Shaping a nanobody against the nickel chaperone HypA

A phenylalanine on a helix is the most distinctive residue of this site on HypA, the hydrogenase maturation nickel metallochaperone from Spirochaetales. The site spans that helix, a neighboring strand and the loop leading into it, mixing hydrophobic side chains with polar and charged ones.

The target sequence, which may be a single domain of the protein: MHELGIMMHIVETVETFARDQGVEKIKTLVLQVGEESPVVPQYLKACYPAAVDGTTLQDTELAIEIIPGRDFLIKEIIAC

The starting nanobody: QVQLVESGGGSVQAGGSLRLSCAASGKDTDFLLMGWFRQAPGKEREGVAALETDDGRTYYADSVKGRFTVSLDNAKNTVYLQMNSLKPEDTALYYCAALKFKITLRLRPSWYQYWGQGTQVTVSA

Co-folded model of the target and the binder:
């Protein structure tokens, strides 16, 4: 449940960023998750379809990179 | 609804100091990243400093490192920018901005969702 709320906020942030940059379609959303982060990548992936349903990211791929430390970050979007 | 309100701008001579404040008020003010941005006439808005509210990490543009300090008062939901050794090239409209998530490029203005109206800083030679 918490991971769904996290993903929904991320999707909103990414939609706003893409709109401001004039990007109509996003191919890939790239997140970085720290090895020591309480956020679990498997749970993020499980929540992702529900979080993007009905949004401009509905067809956007999710890519997760593992990094050292505790951080959880939005790294970038890759446009089509 | 969220409001960010900057204050503390003004005119100073080169070498002087100013302290900017940004008070956050309203519903849903749990920001993870707060930052200061500036825009000089005819230039694009640029990042100055940012602070991660959960661990206190700070980030600075190269042009202000060692001169500017960003800090947070959690009890007042207020972020500050202490600006020392000011130069004429620091003249700009300074904006406070906030984001509910961390990003890799913390000084990139296009990611930030919440913005103040800005406060003018003018540094004369």
């Amino acid at each position: 449940m918490h991971e769904l709320g996290i993903m929904m906020h991320i999707v909103e942030t990414v939609e706003t960023f893409a709109r401001d940059q004039g990007v109509e379609k996003i191919k890939t959303l790239v997140l970085q998750v720290g090895e020591e982060s309480p956020v679990v990548p498997q749970y993020l992936k499980a929540c992702y379809p529900a979080a993007v349903d009905g949004t401009t990211l509905q067809d956007t791929e999710l890519a997760i990179e593992i990094i050292p430390g505790r951080d959880f970050l939005i790294k970038e979007i890759i446009a089509c | 609804q969220v409001q960010l309100v900057e204050s503390g701008g003004g005119s100073v001579q080169a070498g002087g100091s100013l302290r900017l404040s940004c008070a956050a008020s309203g519903k849903d003010t749990d920001f993870l990243l707060m930052g200061w941005f500036r825009q000089a006439p005819g230039k694009e808005r640029e990042g100055v400093a940012a602070l991660e509210t959960d661990d206190g990490r700070t980030y600075y543009a190269d042009s202000v490192k060692g001169r500017f300090t960003v800090s947070l008062d959690n009890a007042k939901n207020t972020v500050y920018l202490q600006m020392n050794s000011l130069k004429p090239e620091d003249t700009a409209l300074y904006y406070c901005a906030a984001l509910k998530f961390k990003i890799t490029l913390r000084l990139r203005p296009s990611w930030y969702q919440y913005w103040g109206q800005g406060t003018q800083v003018t540094v004369s030679a």

Every structure and outcome here is a computational prediction, and none comes from an assay. Residues are numbered sequentially along each chain, not by an antibody scheme. Each step mutates the baseline, meaning the best design so far, and is compared with it. The first baseline is the starting nanobody, which cannot be placed reliably on HypA.

Step 1. What does R106V do, replacing an arginine with valine in CDR3, the nanobody's third binding loop? Prediction: the variant ranks about level with the baseline. Neither design has a dependable position on the target, so there are no contacts to compare. Arg106 stays.

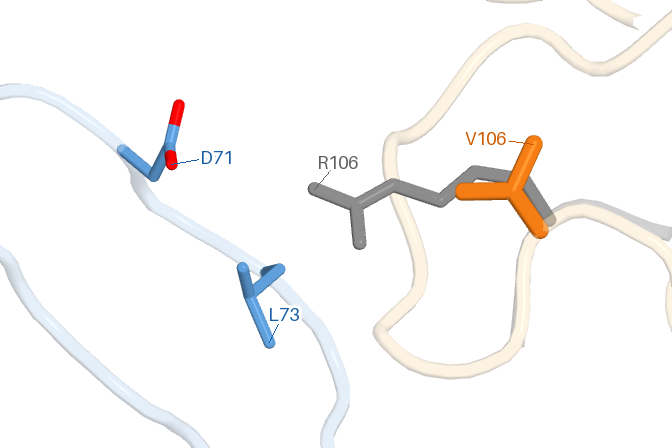
R106V is shown with target Asp71 and Leu73, with the old side chain in gray, the new one in orange and target residues in blue. Here and below, any dashes link polar atoms that lie close in one sampled model; the text follows the consensus of the predictions, so the two can differ.

Step 2. How does Q113V, also in CDR3, fare? Prediction: it ranks far higher. The nanobody now takes up a well-defined position, with Val113 resting against Thr16 on the target helix. A compact hydrophobic side chain plausibly suits the threonine's methyl group better than a flexible, polar glutamine does. Q113V is carried forward.

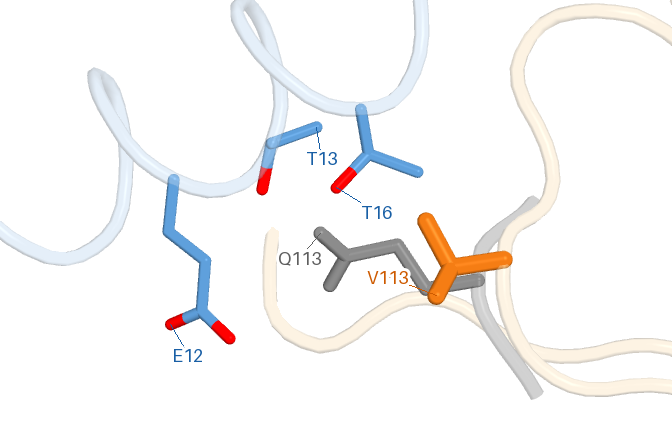
Q113V is shown with target Glu12, Thr13 and Thr16.

Step 3. What happens when W111E exchanges a CDR3 tryptophan for glutamate? Prediction: the design comes out far behind. In the baseline, Trp111 lies against target Thr13, Val14 and Phe17 on the helix and Ile74 on the strand. With glutamate, no reliable complex emerges, probably because a small charged group cannot cover this largely hydrophobic patch. Trp111 is kept.

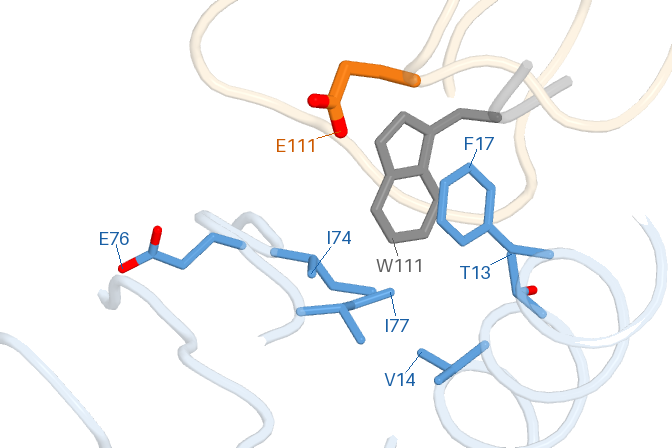
W111E is shown with target residues including Thr13, Val14, Phe17 and Ile74.

Step 4. What about T104V/S110M, which makes two polar CDR3 positions hydrophobic? Prediction: the pair is far inferior by the score. The binder's Thr104 hydrogen bonds to target Gln32 and the backbone of Ile74 and leans on Lys75, while its Ser110 only grazes target Phe17 and Gln21. The variant has no settled placement, and the blame cannot be divided between the mutations. Both are dropped.

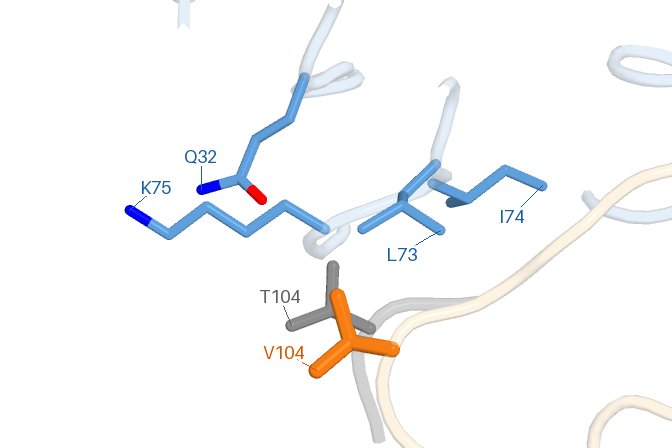
T104V is shown with target Gln32, Leu73, Ile74 and Lys75.

Step 5. Where does the CDR3 pair R106M/V113L land? Prediction: it ranks far lower. In the baseline, Arg106 forms a salt bridge with target Asp71 and contacts Leu73, and Val113 meets target Thr16. After the change, the binding position is uncertain. The lost charge, the bulkier leucine or both could be responsible, and neither mutation is kept.

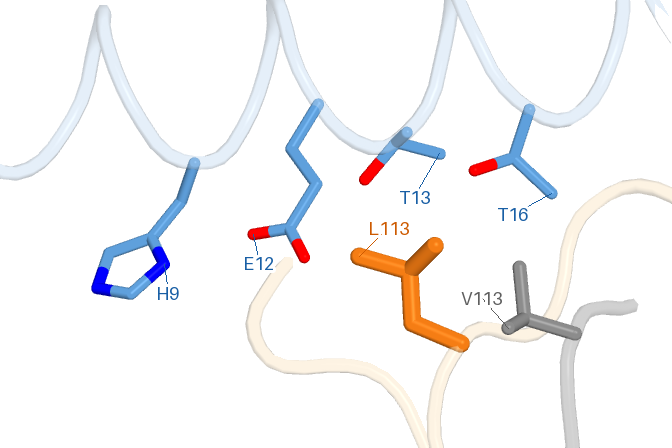
V113L is shown with target His9, Glu12, Thr13 and Thr16.

Step 6. What does an aromatic ring in CDR3 do, introduced by S110Y? Prediction: this variant falls far behind. Ser110 sits just within reach of target Phe17 and Gln21, and with tyrosine there the nanobody no longer docks convincingly. There may be too little room for a ring beside the helix. Serine remains.

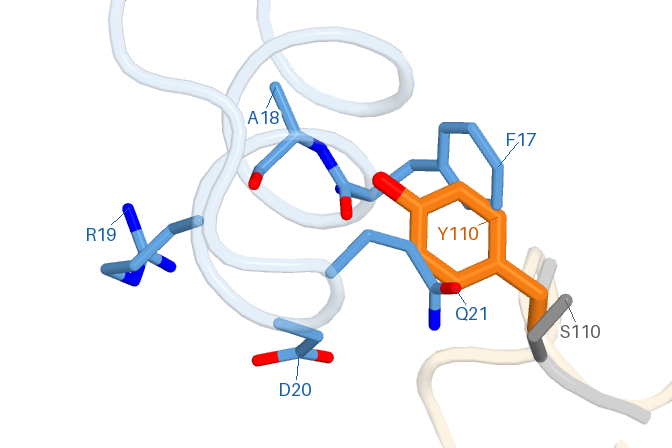
S110Y, laid onto the earlier design's pose, is shown with target Phe17 through Gln21.

Step 7. How does I103T, a smaller and more polar CDR3 residue, compare? Prediction: it is far inferior by the score. Ile103 only brushes target Leu73 and Ile74, yet threonine leaves the complex unresolved. Such light contact does not explain so large a loss, though a hydrophobic side chain may help shape the loop. The baseline is unchanged.

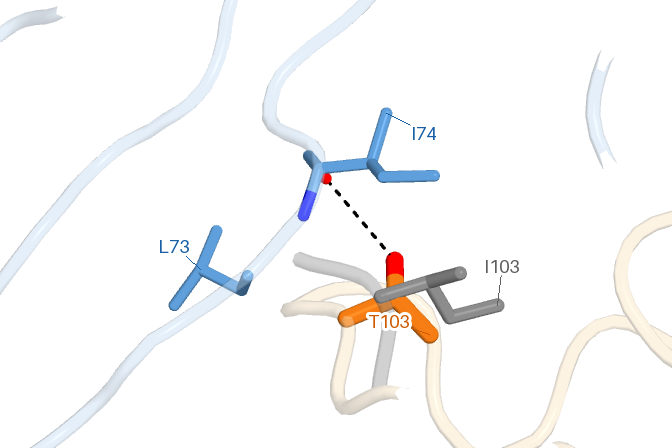
I103T is shown with target Leu73 and Ile74.

Step 8. What follows from T104G, which removes a CDR3 side chain altogether? Prediction: the design ranks far lower. Threonine's contacts with target Gln32, Ile74 and Lys75 give way to an uncertain placement. Glycine can still make backbone hydrogen bonds, but its flexibility may loosen the segment that lies along the target strand. The mutation is discarded.

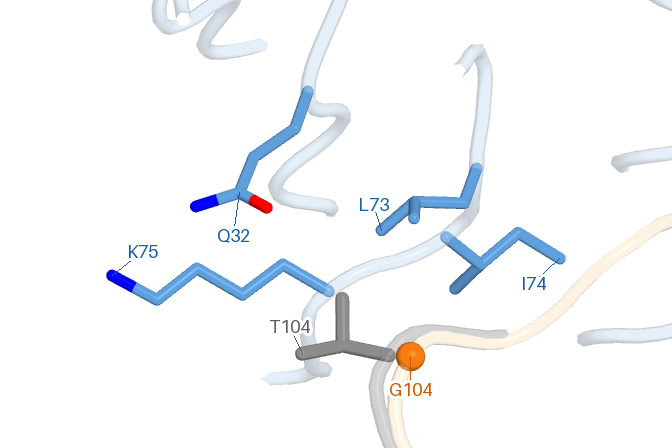
T104G is shown with target Gln32, Leu73, Ile74 and Lys75.

Step 9. And I103M, which puts an unbranched hydrophobic side chain in CDR3? Prediction: it comes out far behind. Isoleucine's glancing contact with target Leu73 and Ile74 is replaced by no trustworthy arrangement at all. Taken with I103T, this suggests that the position needs both nonpolar character and a branch close to the backbone. Methionine is not adopted.

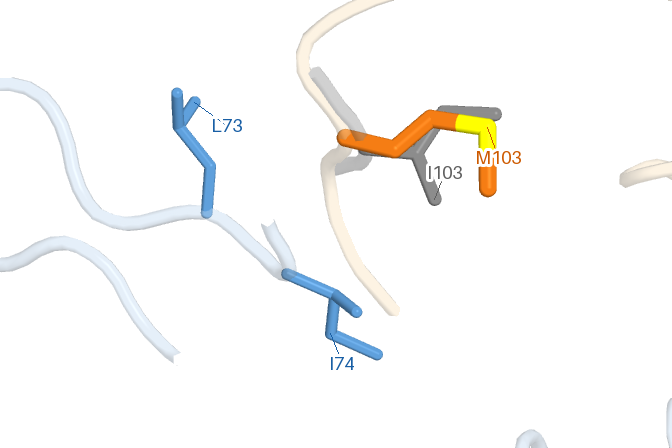
I103M is shown with target Leu73 and Ile74.

Step 10. What is the effect of L99A/I103K, trimming one CDR3 residue and giving another a charge? Prediction: the pair ranks far lower. In the baseline, Leu99 just reaches target Thr13, and Ile103 skims the target strand. The variant cannot be placed with any certainty. Lysine would fit the pattern of poor substitutes at 103, but L99A may contribute too. Neither is retained.

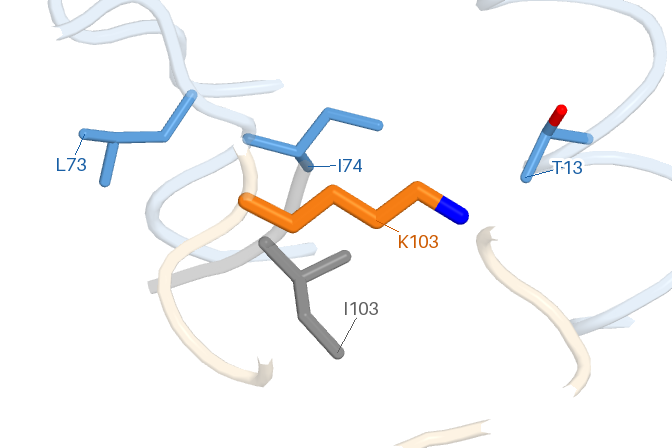
I103K is shown with target Thr13, Leu73 and Ile74.

Step 11. What is the effect of I103V/T104A, shortening two CDR3 neighbors? Prediction: the pair ranks higher. Val103 sits against target Ile74, which isoleucine only brushed. Ala104 keeps the backbone-to-backbone hydrogen bond with Ile74 while giving up threonine's other contacts, including the bond to target Gln32. Elsewhere, the binder's Leu99 settles onto target Thr13 and its Arg108 and Ser110 onto target Phe17, although Arg106 loses its salt bridge to target Asp71. Valine preserves the branched, nonpolar shape, and the smaller pair may let the loop seat more closely. Neither mutation can take the credit alone, and both join the baseline.

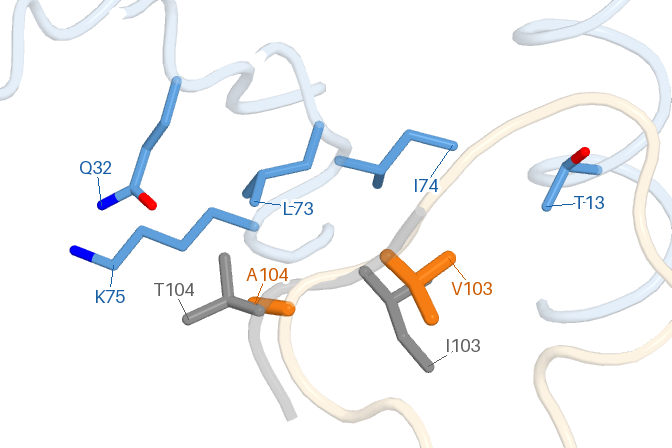
I103V/T104A is shown with target Thr13, Gln32, Leu73, Ile74 and Lys75.

Step 12. How does the design respond to R57H/K102V, in CDR2 and CDR3 respectively? Prediction: it is far inferior by the score. Arg57's salt bridge with target Asp71 is replaced by a hydrogen bond from His57 to target Arg70. Val102 retains lysine's backbone bond to target Ile74 and adds contact with Leu73. However, binder residues Leu99, Arg108 and Val113 lose their packing against target Thr13, Phe17 and Glu12, respectively. The lost salt bridge and looser fit on the helix may outweigh the gains, though the mutations' separate effects are unknown. Both are left behind.

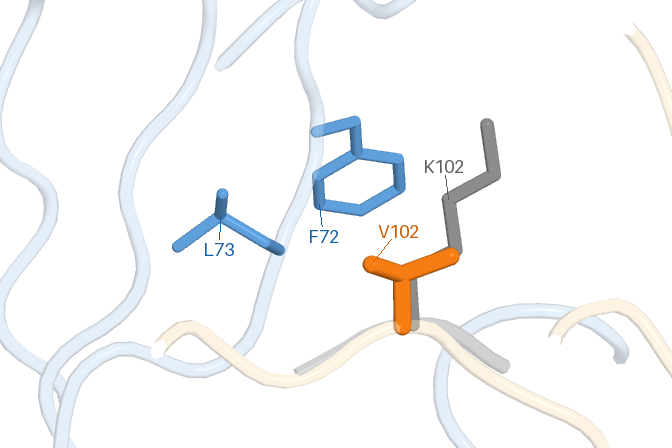
K102V is shown with target Phe72 and Leu73.

Step 13. What does Y114H do at the end of CDR3? Prediction: the variant trails far behind the baseline. Tyr114 hydrogen bonds to target Glu12, whereas histidine makes no lasting target contact, and the binder's Val113 loses touch with Glu12 as well. The shorter side chain probably cannot reach as far as tyrosine's hydroxyl. Tyr114 stays.

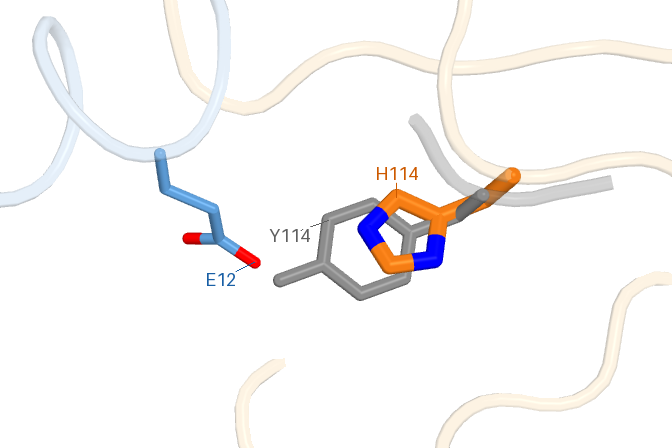
Y114H is shown with target Glu12.

Step 14. What happens when L105E turns a CDR3 leucine into glutamate? Prediction: the design comes out far ahead. Neither residue makes steady contact with HypA, so direct contacts do not explain the gain. Elsewhere in the binder, Arg106 regains its salt bridge with target Asp71, Ser110 adds a hydrogen bond to target Asp20, and Tyr114 presses against target Glu12, while Trp111 loses contact with target Thr13 and Val14. Glutamate may favor a different loop shape or sit more comfortably in solvent. L105E is carried forward.

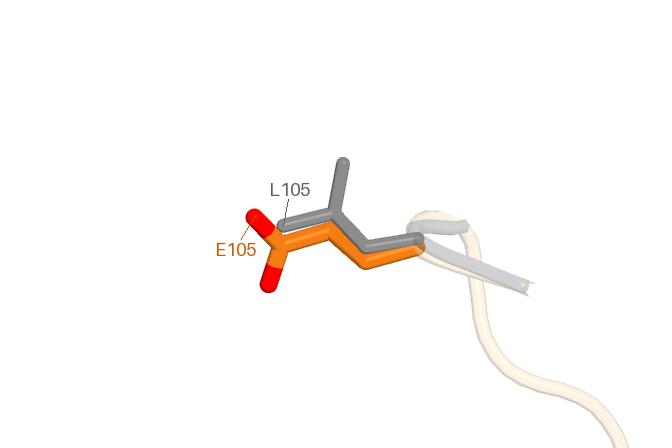
L105E is shown with no target residue close enough to be drawn.

Step 15. Where does W111V land, with a small hydrophobic residue in place of the CDR3 tryptophan? Prediction: it ranks far lower. Trp111 now lies against target Phe17, Ile74 and Glu76, and valine yields no credible complex. Since glutamate also fares badly here, the broad ring system, able to span helix and strand, is probably what matters. Tryptophan is retained.

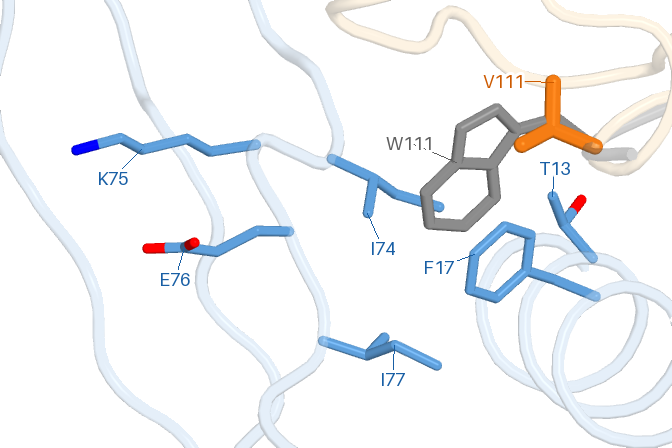
W111V is shown with target residues including Thr13, Phe17, Ile74 and Glu76.

Step 16. How does S110L in CDR3 compare? Prediction: it is inferior by the score. Ser110 nestles against target Phe17 and Asp20 and hydrogen bonds to Asp20 and Gln21. Leucine touches Phe17 and Gln21 but loses those bonds, which a new contact between binder Arg106 and target Leu73 apparently does not make up for. As with tyrosine, a larger residue seems a poorer fit, so Ser110 stays.

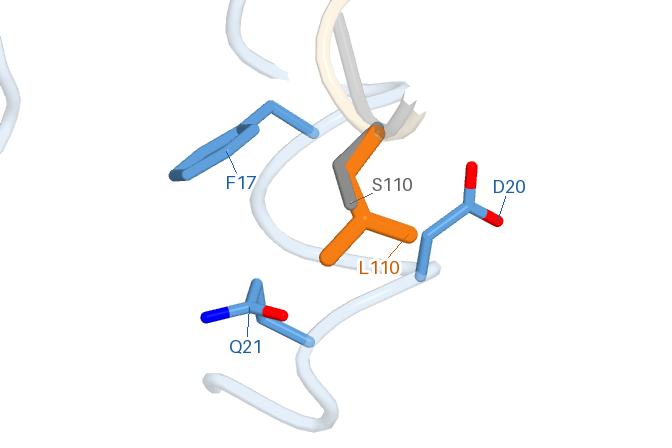
S110L is shown with target Phe17, Asp20 and Gln21.

Step 17. What does R106Y do, trading a CDR3 charge for an aromatic ring? Prediction: the two designs rank about the same. The salt bridge with target Asp71 disappears and Tyr106 finds no steady partner, while binder Ala104 gains contact with target Lys75. This suggests that the bridge is dispensable and is unlikely to explain the benefit of L105E by itself. The baseline keeps Arg106.

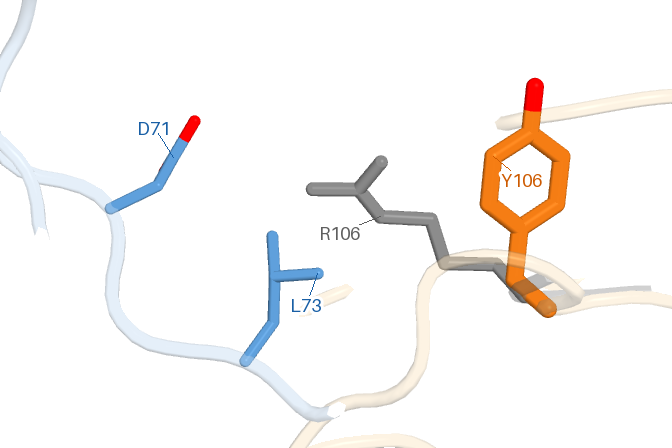
R106Y is shown with target Asp71 and Leu73.

The best design overall is the one from step 14, carrying I103V/T104A/L105E/Q113V. It ranks far higher than the starting nanobody, and its interface is predicted with confidence.

Its sequence: QVQLVESGGGSVQAGGSLRLSCAASGKDTDFLLMGWFRQAPGKEREGVAALETDDGRTYYADSVKGRFTVSLDNAKNTVYLQMNSLKPEDTALYYCAALKFKVAERLRPSWYVYWGQGTQVTVSA

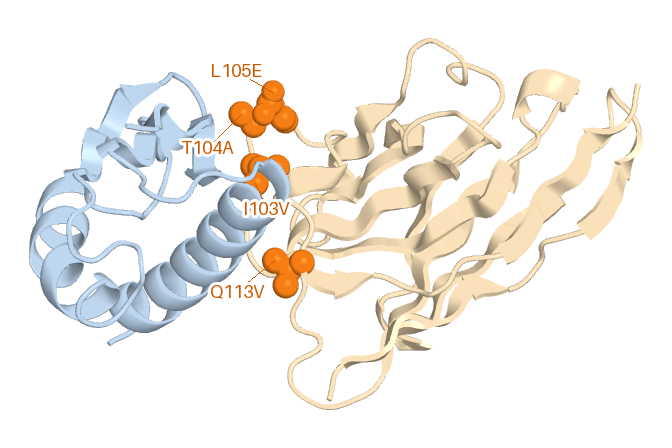
The final complex shows the target in pale blue and the binder in pale orange, with side chains that differ from the start as orange spheres.

What does HypA want from a binder? The predictions favor a CDR3 that follows the target strand while covering the adjacent helix. Along the strand, binder Lys102 and Ala104 make backbone hydrogen bonds with target Ile74. Between them, position 103 appears to need a compact, branched hydrophobic residue, and valine there with alanine at 104 is the best pairing tried. The binder's Phe101 contacts target Ile6, Ile10 and Phe72 through Ile74, though no step tests it.

Toward the helix, the predictions favor a large aromatic at binder position 111 to span target Phe17 and Ile74, and a small hydrogen-bonding serine at 110 beside target Asp20 and Gln21. They also favor valine at 113 against target Glu12 and Thr16, and tyrosine at 114 to reach Glu12. Away from direct contact, glutamate at 105 is much preferred to leucine. The salt bridge from binder Arg57 to target Asp71 may be worth preserving, although Arg57 is never changed alone, whereas Arg106 can give way to tyrosine.

For predicted binding, the changes to avoid are shrinking Trp111 or Tyr114, adding bulk at 110, placing glycine at 104, and putting a polar or long, flexible side chain at 103.